Target, a tetratricopeptide repeat protein from Actinomycetes: MLALRSRRAAILVIGGDFRQALPEFDALAAAYARTAGPTSEDALECLRQAAHCRVEIGHATTALRQFRQVLTHVRAASGDASPAALDLRRNIGMLLLTEGKAEEALDELRPLHDDLCVVYGPQHEETREVADVLARLRLGKVTADE

Starting binder, a 68-residue minibinder: SRDEAFRAWATEAARYFLAGPGSSTERLLSMASDDDDDEEDELREQLEERPEDIKEKMDEAWEEFMEA

Backbone model:
Amino acid sequence: MLALRSRRAAILVIGGDFRQALPEFDALAAAYARTAGPTSEDALECLRQAAHCRVEIGHATTALRQFRQVLTHVRAASGDASPAALDLRRNIGMLLLTEGKAEEALDELRPLHDDLCVVYGPQHEETREVADVLARLRLGKVTADE
Amino acid sequence: SRDEAFRAWATEAARYFLAGPGSSTERLLSMASDDDDDEEDELREQLEERPEDIKEKMDEAWEEFMEA
Repeated sequence: MLALRSRRAAILVIGGDFRQALPEFDALAAAYARTAGPTSEDALECLRQAAHCRVEIGHATTALRQFRQVLTHVRAASGDASPAALDLRRNIGMLLLTEGKAEEALDELRPLHDDLCVVYGPQHEETREVADVLARLRLGKVTADE
Repeated sequence: SRDEAFRAWATEAARYFLAGPGSSTERLLSMASDDDDDEEDELREQLEERPEDIKEKMDEAWEEFMEA
């Protein structure tokens, strides 16, 4: 039941139907929280998907709060350098940029890049993508005030 | 404006990472799937191509910022 609903909501996301997907993932997160626990992997995943939908429909501030809440639980369960934590930290840093909070974004993305180098290596695709963001952010910070 | 172009780049970059390889959407797509689902193959292609489409918008916004 919940697995089939999760698959159907994912299909909406793939098709770009984020406004339709959002209430489905909110409902799924609540359902998984009741059946498997509020910090279960499935509940947290549905919350991450809902936050993604919120970004796509223009509710980035709400999505940022939601990602931070999920990261708190992931950190407690698996530490700061698990794959889920690294992904959440990246998304939080990027959303801070979309909110115009460049210094806060640097404070998230610089330590993230260090951890990606340790966990995946400096040449790994995910590590290089964050390094590229940091390089562009440095250029944007220097020239944004002019 | 330069600020608008930078924010556009940041917005597309955030969307790129949310859609990118290793996103959990693929795991959810695999839940409760049937082995005979040919439409799943098309959905998986769409999922893999979305980040590339967003990356083109990222690159365009970045070029606009650099030209401003």

The site is mostly helical. It includes the target's nonpolar I11, I14, V55, M94, L97, V133 and L137, among charged residues such as R7, R48, E56, D87, E129 and R136. The binder lies against it with three helices. All structures and outcomes here are computed, not measured in a lab.

## Trial 1

What do S23->Y/M58->R do to the starting binder?

Prediction: The modelled interaction stays about the same. Binder S23, in helix 2, has no steady target contact, and the tyrosine only grazes the target's E41. Position 58, in helix 3, makes no steady contact as either residue. Neither new side chain finds much to hold, and the start remains the working design.

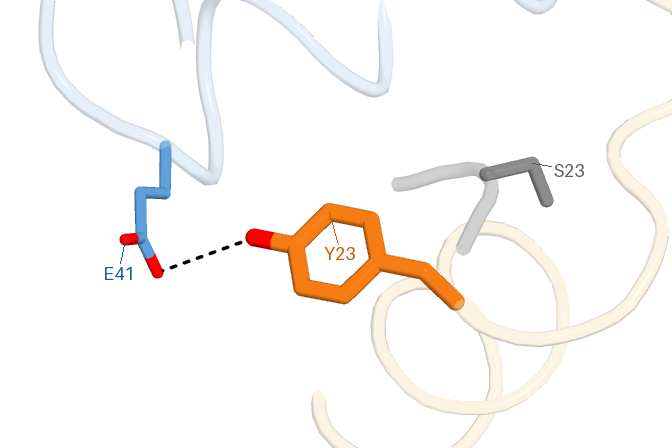
Binder S23->Y near target E41, with the old binder overlaid on the new pose; in close-ups the old side chain is gray, the new one orange and target residues blue. Each close-up shows one of several predicted models, with close polar atoms joined by dashes; the text counts only contacts that most of the models share.

## Trial 2

How does the binder fare with A10->L/F17->L, both in helix 1?

Prediction: The modelled interaction gets weaker. Binder F17 lies against the target's R90, M94, E129 and V133, with a backbone hydrogen bond to R90. Leucine loses that bond and the V133 contact. At binder position 10, leucine keeps target L97 but loses T98. The broad ring and the small alanine may each fit better, though their effects cannot be separated. Both stay.

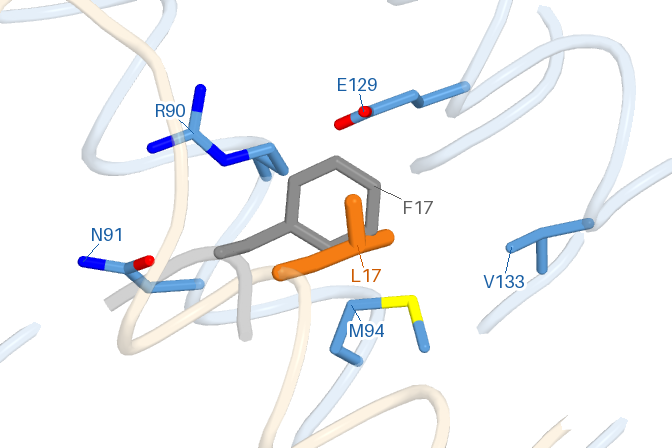
Binder F17->L among target R90, N91, M94, E129 and V133.

## Trial 3

What comes of E40->A/Q46->I in helix 3?

Prediction: The modelled interaction gets stronger. Binder position 40 gives up a salt bridge to the target's R7, while position 46 rests on target I14 both before and after. A branched hydrocarbon plausibly suits that nonpolar neighbor better than an amide does. Farther off, binder F6 gains target L97 and V142. Neither change is tested alone, and both enter the working design.

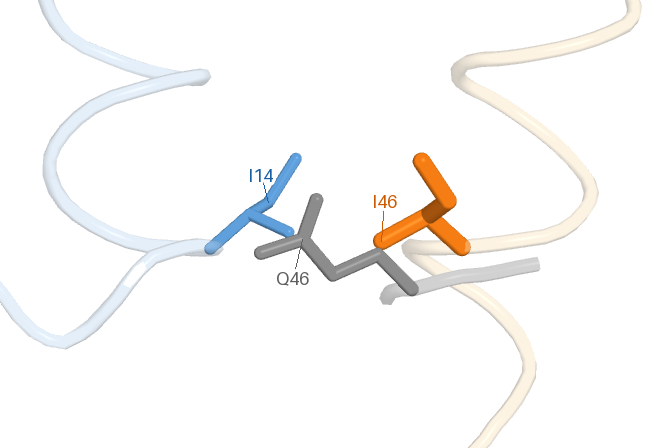
Binder Q46->I beside target I14, with the old binder overlaid on the new pose.

## Trial 4

What happens with A10->H/D59->F?

Prediction: The modelled interaction becomes much weaker. Histidine at binder position 10 touches target L97 but loses T98, just as leucine did, suggesting little room for a larger residue. In helix 3, binder D59 forms a salt bridge with target R136; phenylalanine lies against the arginine but cannot balance its charge. Either loss could matter, and the pair is dropped.

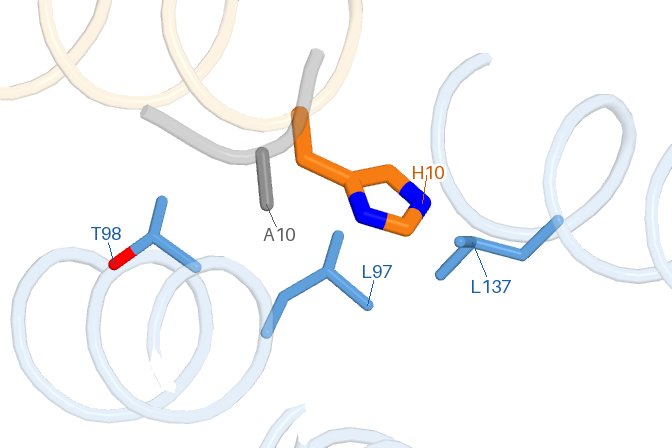
Binder A10->H with target L97, T98 and L137.

## Trial 5

Where do A13->T/M58->Q lead?

Prediction: To a weaker modelled interaction. Binder A13, in helix 1, only brushes target M94, whereas threonine presses against V133. Binder position 58 stays at the fringe of target R136. The pose shifts, and binder F6 loses target L97 and L137. The branched threonine may nudge its helix out of place, though the cause is uncertain. The working design is unchanged.

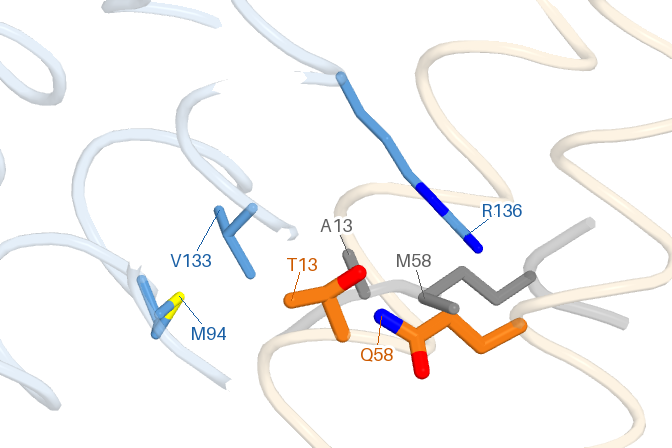
Binder A13->T/M58->Q with target M94, V133 and R136.

## Trial 6

How do Y16->R/E39->Y affect the working design?

Prediction: The modelled interaction hardly moves. In helix 1, binder Y16 touches and hydrogen-bonds to target E129, and arginine substitutes a salt bridge. In helix 3, binder E39 loses its salt bridge to target R7, with the tyrosine finding no steady partner. The gain and loss may cancel, or both may be minor. Neither change is kept.

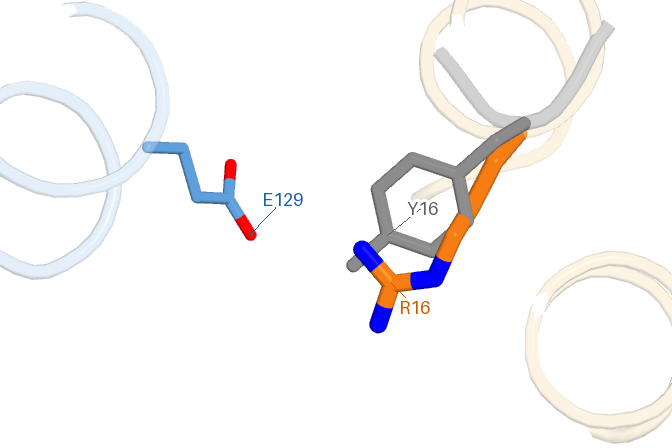
Binder Y16->R beside target E129.

## Trial 7

What is the effect of S23->Y/S33->A?

Prediction: This pair strengthens the modelled interaction. In the working design, binder S23 now hydrogen-bonds to target R48 and D87 and touches P83 and A84. Tyrosine trades those bonds for packing against all four, a surface that a flat ring may cover well. In trial 1 it only grazed target E41, so any benefit seems to depend on its surroundings. Binder loop position 33 has no steady contact either way, but could still contribute, since alanine favors helical structure. Both changes are carried forward.

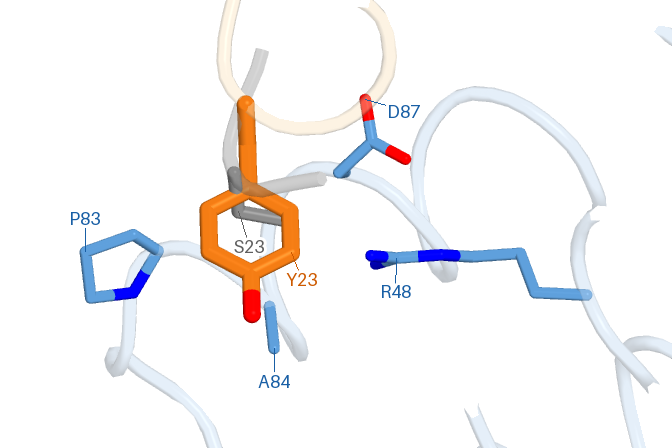
Binder S23->Y against target R48, P83, A84 and D87.

## Trial 8

What follows from F6->N/M66->A?

Prediction: The modelled interaction weakens sharply. Binder F6, in helix 1, sits on the target's L97, L137 and V142, and binder M66, in helix 3, sits on G140. Neither replacement keeps a steady contact, and the pose shifts. The two large nonpolar side chains probably help secure this end of the site, so both remain.

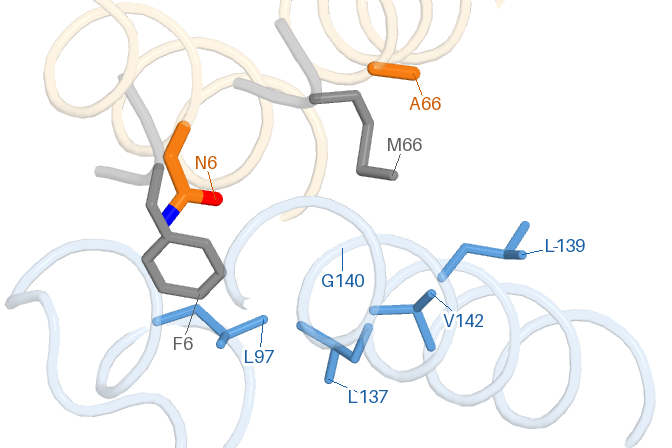
Binder F6->N/M66->A with target L97, L137, L139, G140 and V142.

## Trial 9

And F6->R/L18->A, in helix 1?

Prediction: The modelled interaction gets far weaker. Arginine at binder position 6, like asparagine, makes no steady contact, consistent with a patch that prefers a nonpolar partner. Binder L18 nestles among target H52, V55, F67 and N91. Alanine keeps the first two and forms a backbone hydrogen bond to N91, but no longer reaches F67, probably leaving the pocket underfilled. Both changes are discarded.

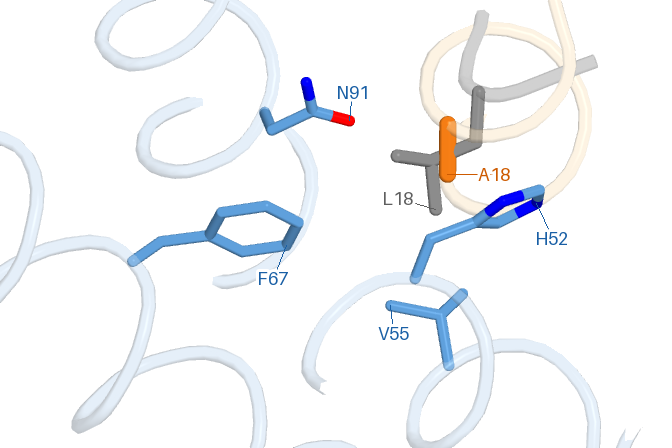
Binder L18->A among target H52, V55, F67 and N91.

## Trial 10

What do Y23->S/I46->E do?

Prediction: They weaken the modelled interaction. Serine at binder position 23 only skims target R48, P83 and D87, where the ring had settled. Glutamate at binder position 46 still meets target I14, but puts a charge beside a hydrocarbon. This fits the readings of trials 3 and 7 without isolating either position. The working design keeps Y23 and I46.

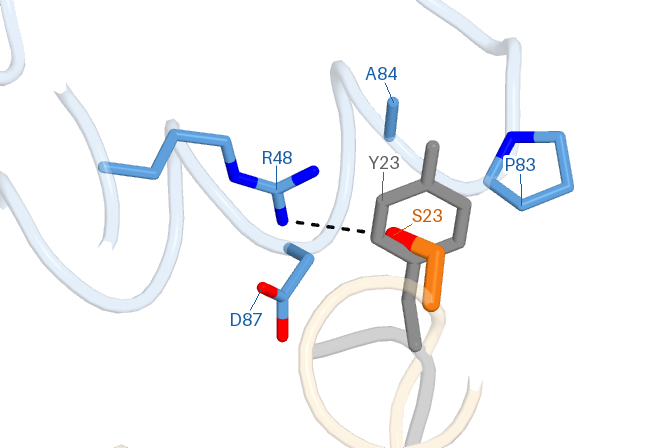
Binder Y23->S with target R48, P83, A84 and D87.

## Trial 11

How does the design respond to A14->W/S24->N?

Prediction: The modelled interaction comes out weaker. Binder A14, in helix 1, touches target M94. Tryptophan adds H52, V55, E56 and a hydrogen bond to N91. In helix 2, asparagine turns the faint contacts of binder S24 into hydrogen bonds with target R48 and Q49. However, binder Y16 and F17 lose their hydrogen bonds to target E129 and R90. The bulky ring may gain its contacts by displacing its neighbors. The pair is set aside.

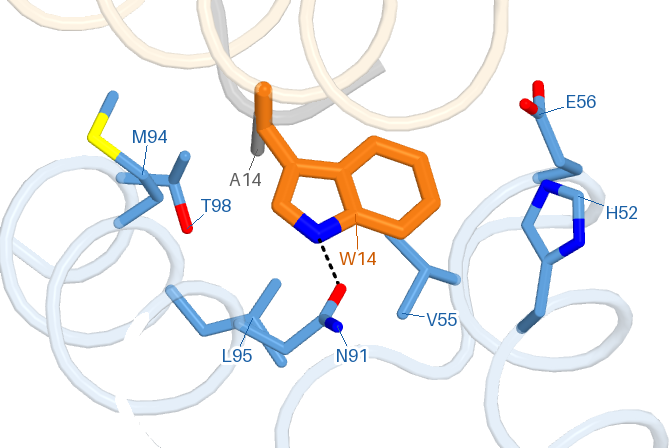
Binder A14->W with target H52, V55, E56, N91, M94, L95 and T98.

## Trial 12

What results from L28->K/R50->M?

Prediction: A much weaker modelled interaction. Binder L28, in helix 2, covers the target's nonpolar A10, V13 and I14; lysine leaves them and just reaches D42. Binder R50, in helix 3, hydrogen-bonds to the backbone of target V13 and I14 and touches F18. Methionine cannot donate those bonds and contacts only V13. The pose shifts, plausibly because two holds on one target helix go at once. Neither change is adopted.

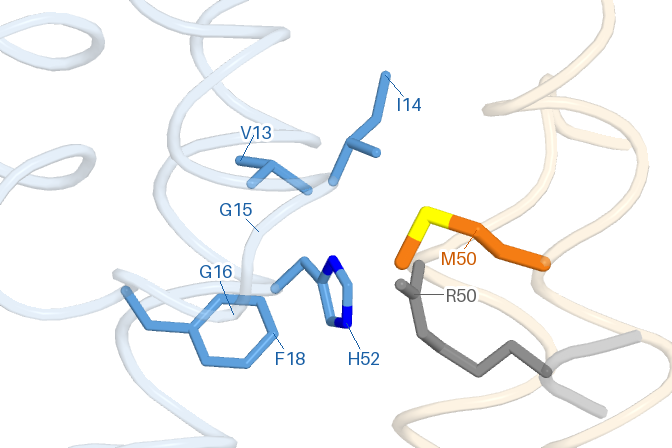
Binder R50->M with target V13, I14, G15, G16, F18 and H52.

## Trial 13

What difference do G22->N/A32->F make?

Prediction: Little, as the modelled interaction is roughly unchanged. Binder loop position 22 swaps a glancing contact with target E126 for equally light ones with D87 and R90. At position 32, in helix 2, a backbone hydrogen bond to target R7 gives way to ring packing on target R7, A10 and I11. There seems to be room for the ring, but the pair brings no net gain and is not kept.

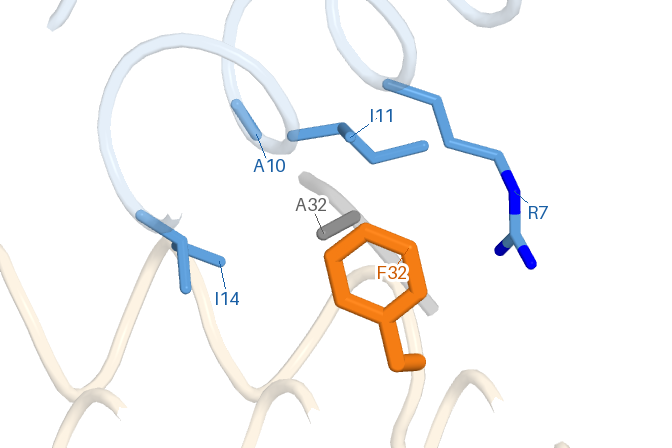
Binder A32->F against target R7, A10, I11 and I14, with the old binder overlaid on the new pose.

## Trial 14

How do R2->S/R7->Y, early in helix 1, turn out?

Prediction: The modelled interaction gets weaker. Binder R2 hydrogen-bonds to the backbone of target G140, while the short serine merely brushes T143. Binder R7 hovers by target T98, E99 and G100, and tyrosine settles on G100. The arginines' reach or charge may help here, although the G140 bond also disappears in trials 6 and 13 without evident cost. Both arginines stay.

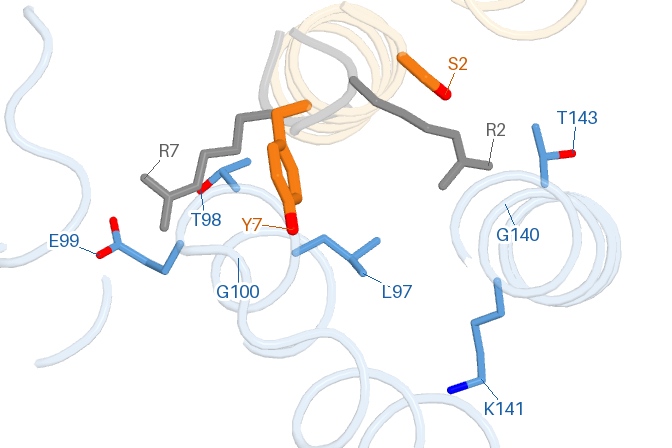
Binder R2->S/R7->Y with target L97, T98, E99, G100, G140, K141 and T143.

## Trial 15

What about R15->Q/L47->F?

Prediction: The modelled interaction is greatly weakened. Binder R15, in helix 1, lies along target E56 and forms a salt bridge with it. Neutral glutamine makes only light contact with V55 and E56. Binder position 47, in helix 3, touches target I14 as either residue. The lost charge pair is the more visible explanation, but the larger ring could also disturb the fit. The working design stands.

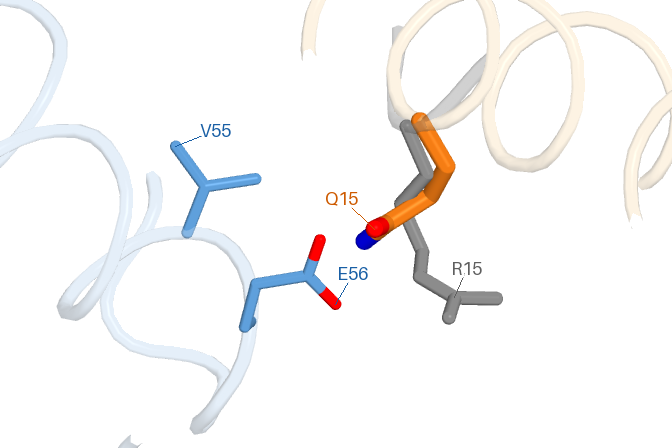
Binder R15->Q near target V55 and E56.

## Trial 16

What happens with G20->M/L43->Y?

Prediction: The modelled interaction grows stronger. Binder G20, in a loop, has no steady contact, whereas methionine lies against target E126 and E129, perhaps along their nonpolar stems. In helix 3, binder L43 touches target I14, and tyrosine covers both I11 and I14. Elsewhere, binder F17 gains target V130, and binder K55 moves from an unfavorable spot near target R136 into a salt bridge with E129. Wider coverage and better charge pairing may both help. The two changes are kept, with the credit undivided.

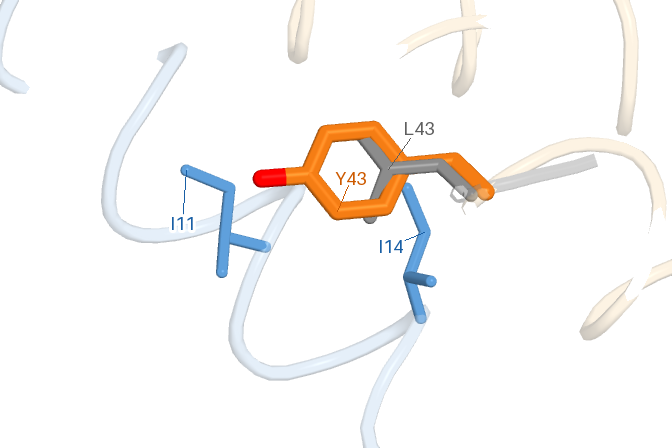
Binder L43->Y against target I11 and I14.

## The resulting design

The best design overall comes from trial 16 and carries G20->M/S23->Y/S33->A/E40->A/L43->Y/Q46->I. Its modelled interaction is much stronger than that of the start, and its interface is predicted with confidence.

Final sequence: SRDEAFRAWATEAARYFLAMPGYSTERLLSMAADDDDDEADEYREILEERPEDIKEKMDEAWEEFMEA

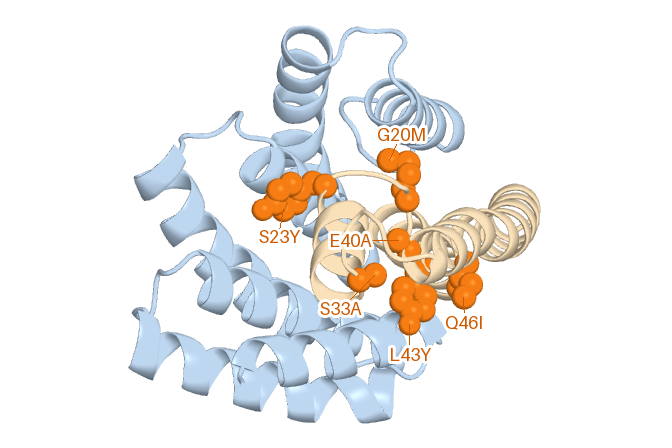
The whole final complex, with the target pale blue, the binder pale orange and side chains that differ from the start as orange spheres.

## What does this target want from a binder?

Changes were tested in pairs, so each preference is an inference. Along binder helix 1, the predictions favor large nonpolar side chains: F6 on target L97, L137 and V142, F17 over target M94 and V133, and L18 reaching target F67. Between them, they favor small residues at binder positions 10, 13 and 14.

Around target I14, they favor a nonpolar cover from binder L28, Y43, I46 and L47. Binder Y23 appears useful when it can lie across target R48, P83, A84 and D87, as do the methionines at 20, by target E126 and E129, and at 66, by target G140.

Among polar contacts, the predictions favor keeping binder R15 with target E56, binder D59 with target R136, and binder R50 on the backbone of target V13 and I14. The binder's salt bridges from positions 39 and 40 to target R7 look more dispensable.

They disfavor polar or charged residues at binder positions 6, 28 and 46, smaller side chains at 17 and 18, and added bulk at the helix 1 alanines, even where that bulk makes new contacts.